# Side-chain swaps in a minibinder against RecX

The target is the regulatory protein RecX from Geobacteraceae: MTGSNQPSDCYLAALRLLTGRDYTCAALRRKLQQKRFAAEEAQQAVERLIREGYLQDQRYAERLVAAVRQNGSFTGYRLQQELRRRGVPPELIDQVLRESPADGDELERARHLVERRYAGFDPQAADERQLRRVAGFLQRRGYRSDLIRQLFEK

The starting binder, 84 residues long: MSDVERAAEEVLEGLRELRELDEDDLTYREILERKKEELARLSRILDEAEDAARTPEDKAAFQEAEEAYDYFLDRWEIDEAQAQ

The site is mostly helical and rich in arginine, with exposed nonpolar residues including Leu64, Val68, Phe74 and Phe137. The binder meets it mainly through helix 3. All structures and binding effects here are computed predictions, not measurements. Each mutant carries one swap and is compared with the template, the best design so far.

## 1. Ala83 to Ser

Binder Ala83, at the end of helix 3, only grazes target Gly20. The swap is predicted to be neutral for binding. Serine finds no lasting partner for its hydroxyl.

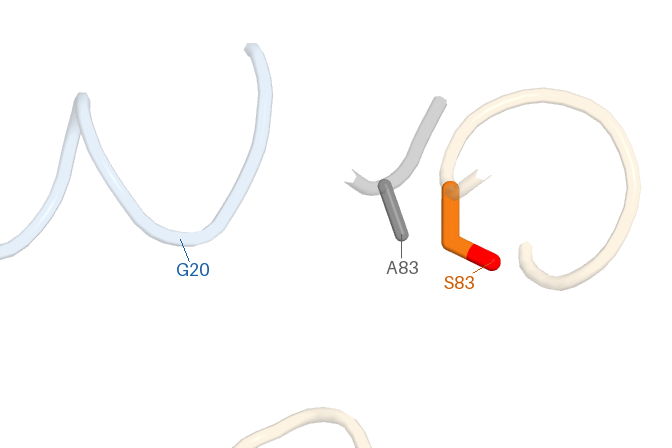
Ala83 to Ser beside target Gly20, with the old side chain gray, the new one orange and the target blue. Each close-up shows one of several predicted models, with close polar atoms joined by dashes; some don't hold up in repeat predictions, and the text doesn't count them.

## 2. Gln82 to Met

Binder Gln82, late in helix 3, rests against target Tyr60 and hydrogen-bonds to it. With this swap, binding would probably be greatly improved, and the mutant becomes the template. Methionine lies against target Tyr60, Arg63 and Leu64, with a backbone hydrogen bond to Arg63. Its flexible, nonpolar chain likely suits this patch better than an amide does.

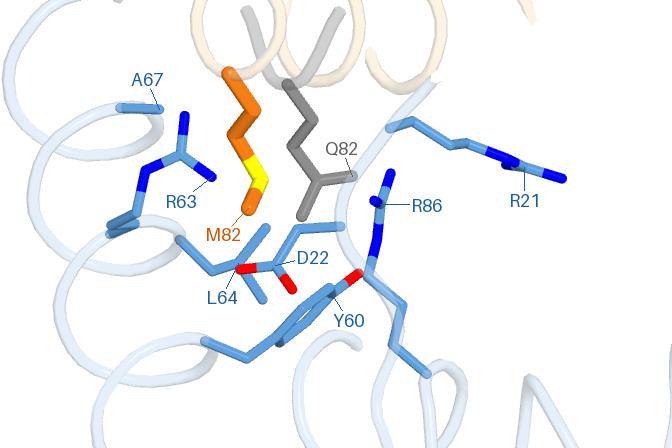
Gln82 to Met among target Tyr60, Arg63 and Leu64.

## 3. Glu66 to Pro

Binder Glu66, in helix 3, forms salt bridges with target Arg133 and Arg140. After the swap, the binder is expected to hold on about as tightly as the template does. Proline loses both bridges and generally strains helices, though a new bridge from binder Glu23 to target Lys31 may compensate.

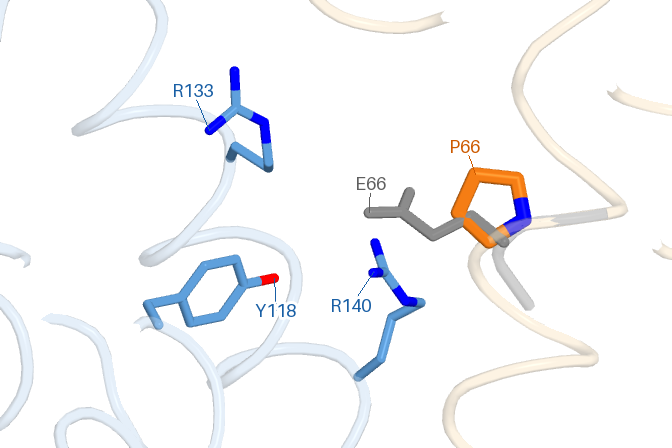
Glu66 to Pro near target Arg133 and Arg140.

## 4. Phe62 to Tyr

Binder Phe62, in helix 3, brushes target Arg133. Predicted binding against the template: equivalent. Tyrosine makes no consistent target contact, suggesting that this light touch matters little.

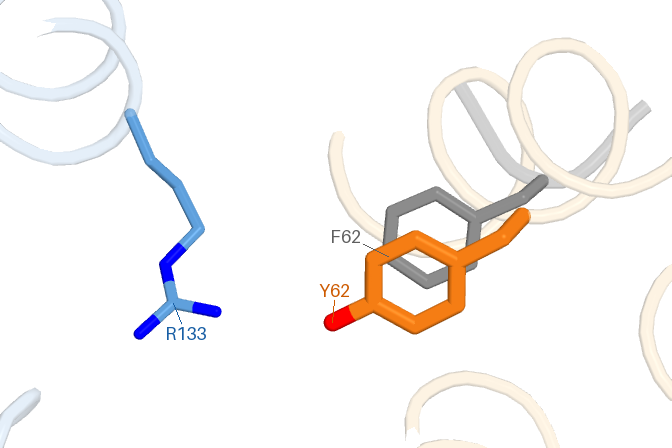
Phe62 to Tyr beside target Arg133.

## 5. Ile78 to Val

Binder Ile78, in helix 3, sits against target Val68 and Phe74. The swap is computed to be neutral. Valine meets target Leu64 and Val68, apparently preserving enough nonpolar contact despite being smaller.

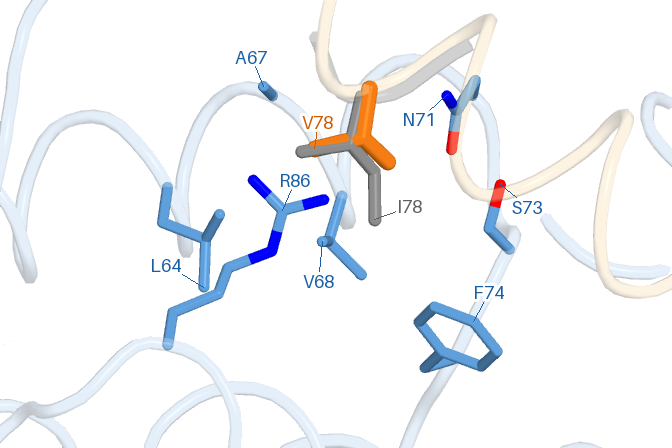
Ile78 to Val among target Leu64, Val68 and Phe74.

## 6. Phe62 to Asp

The template's Phe62 has only its glancing contact with target Arg133. With aspartate here, binding would probably be severely compromised. The binder cannot be placed reliably on the target, so contacts offer no explanation. Since tyrosine is tolerated, the ring may support the binder's own fold.

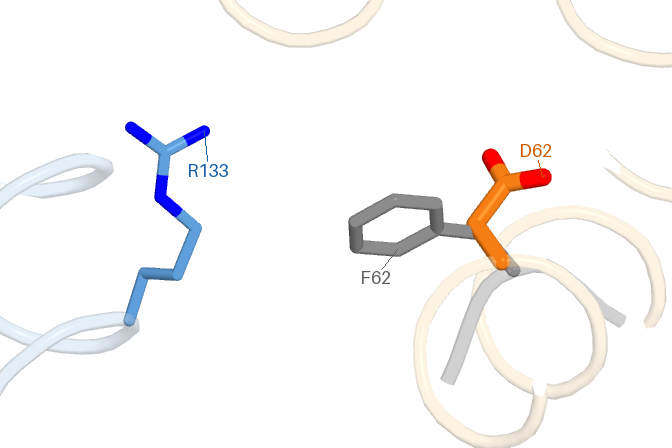
Phe62 to Asp, shown with target Arg133.

## 7. Arg75 to Leu

Binder Arg75, in helix 3, pairs with target Glu82 but lies near the like charges of target Arg78 and Arg85. After the swap, the modelled grip is about as tight as the template's. Leucine touches target Phe74, and this contact, along with reduced repulsion, may offset the lost salt bridge.

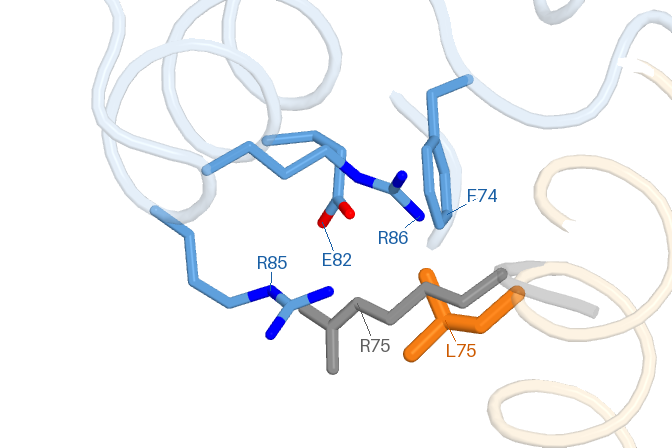
Arg75 to Leu near target Phe74, Glu82 and Arg85.

## 8. Met82 to Trp

Binder Met82 nestles against target Tyr60, Arg63 and Leu64. The swap is predicted to be strongly unfavorable. Tryptophan reaches the same residues plus target Asp22, but loses the backbone hydrogen bond to Arg63, while binder Asp70 leaves target Phe137. The bulky ring probably shifts how the helix sits.

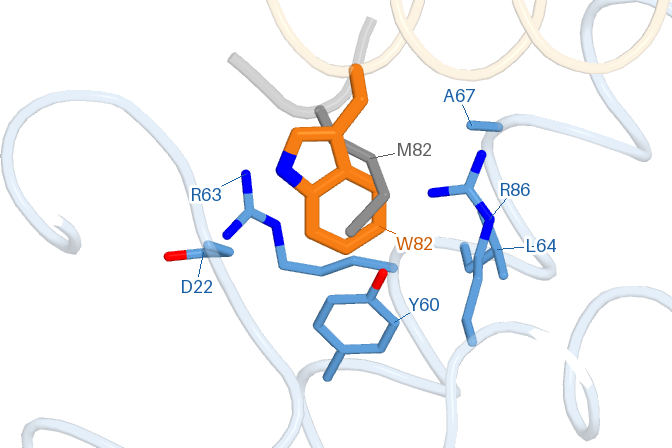
Met82 to Trp among target Asp22, Tyr60, Arg63 and Leu64.

## 9. Met82 to His

Binder Met82 combines nonpolar contact with a backbone hydrogen bond to target Arg63. If histidine replaced it, binding would probably be compromised. Histidine keeps those contacts, touches target Asp22 and adds a hydrogen bond to Arg63. A rigid, polar ring likely fits this patch less well than methionine, despite the added bond.

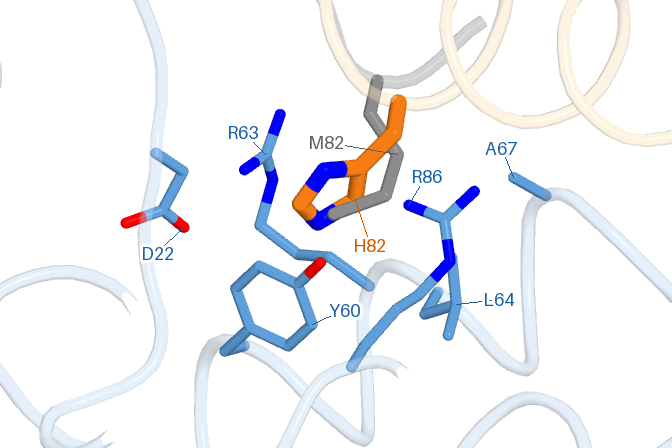
Met82 to His among target Asp22, Tyr60, Arg63 and Leu64.

## 10. Asp70 to Trp

Binder Asp70, midway along helix 3, bridges to target Arg140 and touches Phe137 and Arg141, with a backbone hydrogen bond to the latter. After the swap, the predicted hold is about as tight as the template's. Tryptophan lies against target Arg117, Tyr118 and Phe137, plausibly trading charge pairing for aromatic contact.

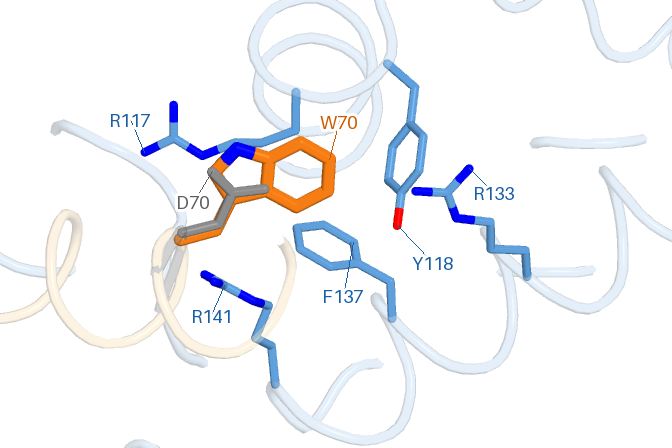
Asp70 to Trp near target Arg117, Tyr118 and Phe137, with the old binder overlaid on the new pose.

## 11. Asp74 to Ser

Binder Asp74, in helix 3, touches target Ser73 and Phe74 and bridges to Arg117 and Arg141. Predicted binding against the template: stronger, so this swap is carried forward. Serine rests against target Phe74 and Arg141, and hydrogen bonds appear from binder Ser43 to target Arg117 and from binder Glu77 to target Ser73. A small, uncharged residue may be easier to bury beside the aromatic ring.

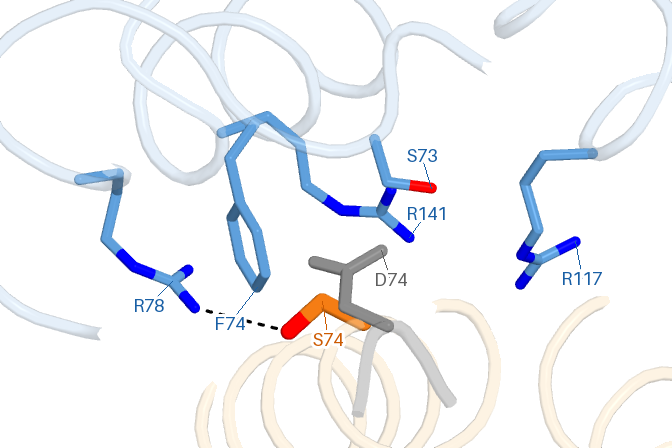
Asp74 to Ser among target Ser73, Phe74, Arg117 and Arg141.

## 12. Tyr28 to His

Binder Tyr28, in helix 2, leans on target Gly20 and Arg21. The swap is expected to be neutral for binding. Histidine keeps both contacts, so either ring seems to serve.

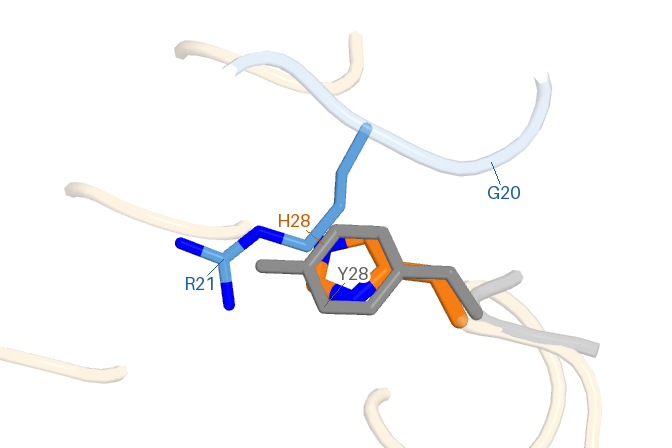
Tyr28 to His beside target Gly20 and Arg21.

## 13. Asp79 to Ala

Binder Asp79, in helix 3, forms a salt bridge with target Arg86. With alanine here, binding would probably be untouched. Alanine scarcely reaches the arginine, suggesting that the bridge contributes little.

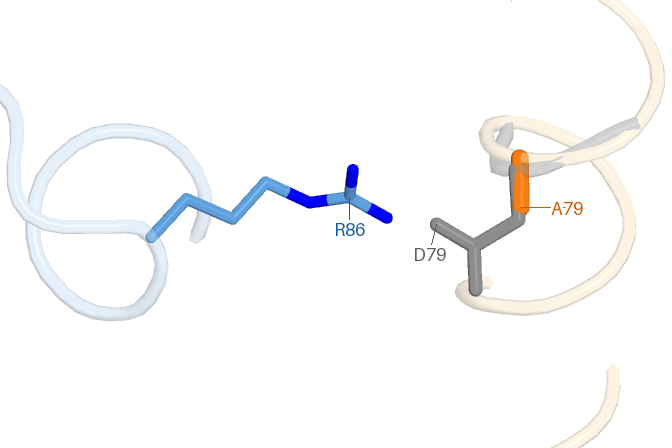
Asp79 to Ala beside target Arg86.

## 14. Asp22 to Tyr

The binder's own Asp22, in a loop, pairs with target Lys31. After the swap, the binder is predicted to hold on about as firmly as the template does. Tyrosine has no stable partner on the target, so this charge pair also looks dispensable.

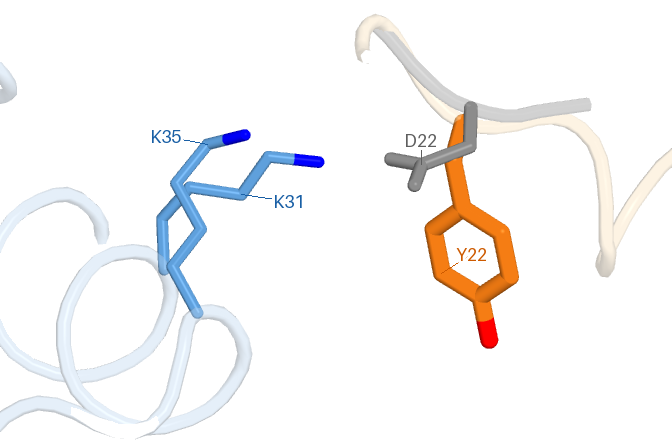
Asp22 to Tyr near target Lys31 and Lys35.

## 15. Glu66 to Phe

In the current template, binder Glu66 bridges to target Arg133. Computed binding against the template: weaker. Phenylalanine contacts target Arg133 and Arg140, but binder Ser43, Phe62 and Ser74 lose contacts with target Arg117, Arg133 and Arg141, respectively. Proline removes the charge without penalty on an earlier template, so disruption by the large ring is the likelier cause.

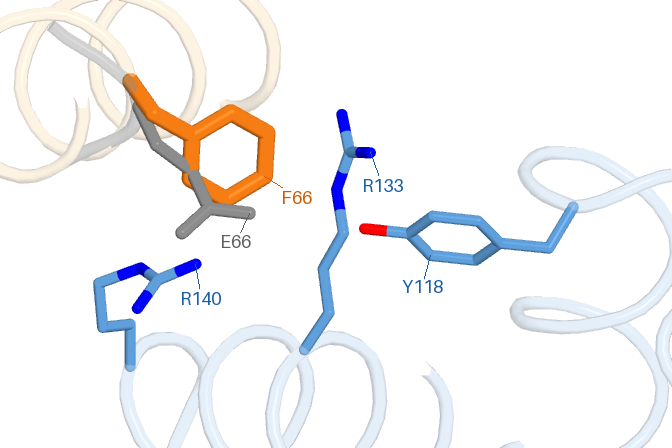
Glu66 to Phe near target Tyr118, Arg133 and Arg140.

## 16. Glu50 to Phe

Binder Glu50, in helix 2, bridges to target Arg129 and touches Arg133. The swap is predicted to be favorable and joins the template. Phenylalanine lies along target Arg129, Gln130 and Arg133, with a backbone hydrogen bond to Arg129. These long side chains probably offer the ring a surface worth more than the lost bridge.

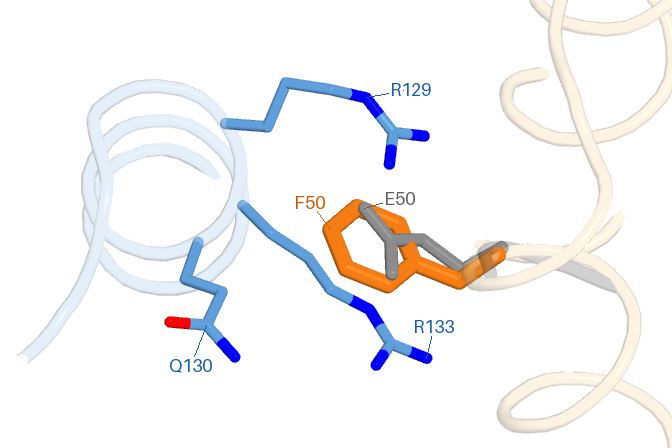
Glu50 to Phe among target Arg129, Gln130 and Arg133.

## What RecX wants from a binder

The best design combines Gln82 to Met, Asp74 to Ser and Glu50 to Phe, and is predicted to bind far better than the start: MSDVERAAEEVLEGLRELRELDEDDLTYREILERKKEELARLSRILDEAFDAARTPEDKAAFQEAEEAYDYFLSRWEIDEAMAQ

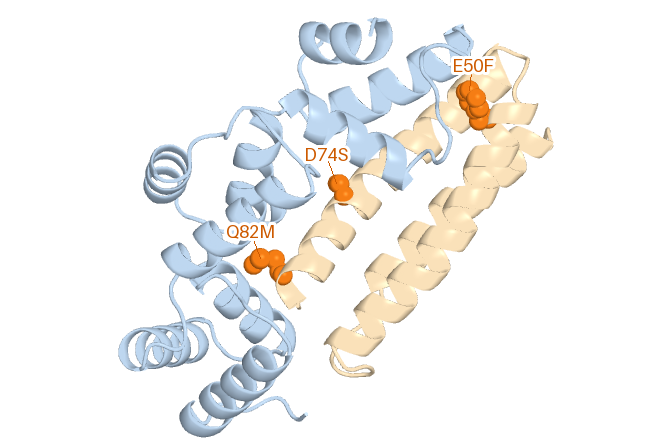
The final complex, with the target pale blue, the binder pale orange and the changed side chains as orange spheres.

The predictions favor a flexible, nonpolar side chain at binder position 82, against target Tyr60, Arg63 and Leu64, where methionine gives the largest gain. They also favor a small, uncharged residue at binder position 74, beside target Phe74, and an aromatic ring at binder position 50, along target Arg129 and Arg133. Either isoleucine or valine serves at binder position 78.

Acidic binder residues, including Glu66, Asp70, Glu77 and Asp79, complement the target's arginines, although several salt bridges can be removed singly without predicted cost. On the binder, the predictions argue against tryptophan or histidine at 82, phenylalanine at 66, and aspartate in place of the ring at 62, even though that ring has little contact with the target.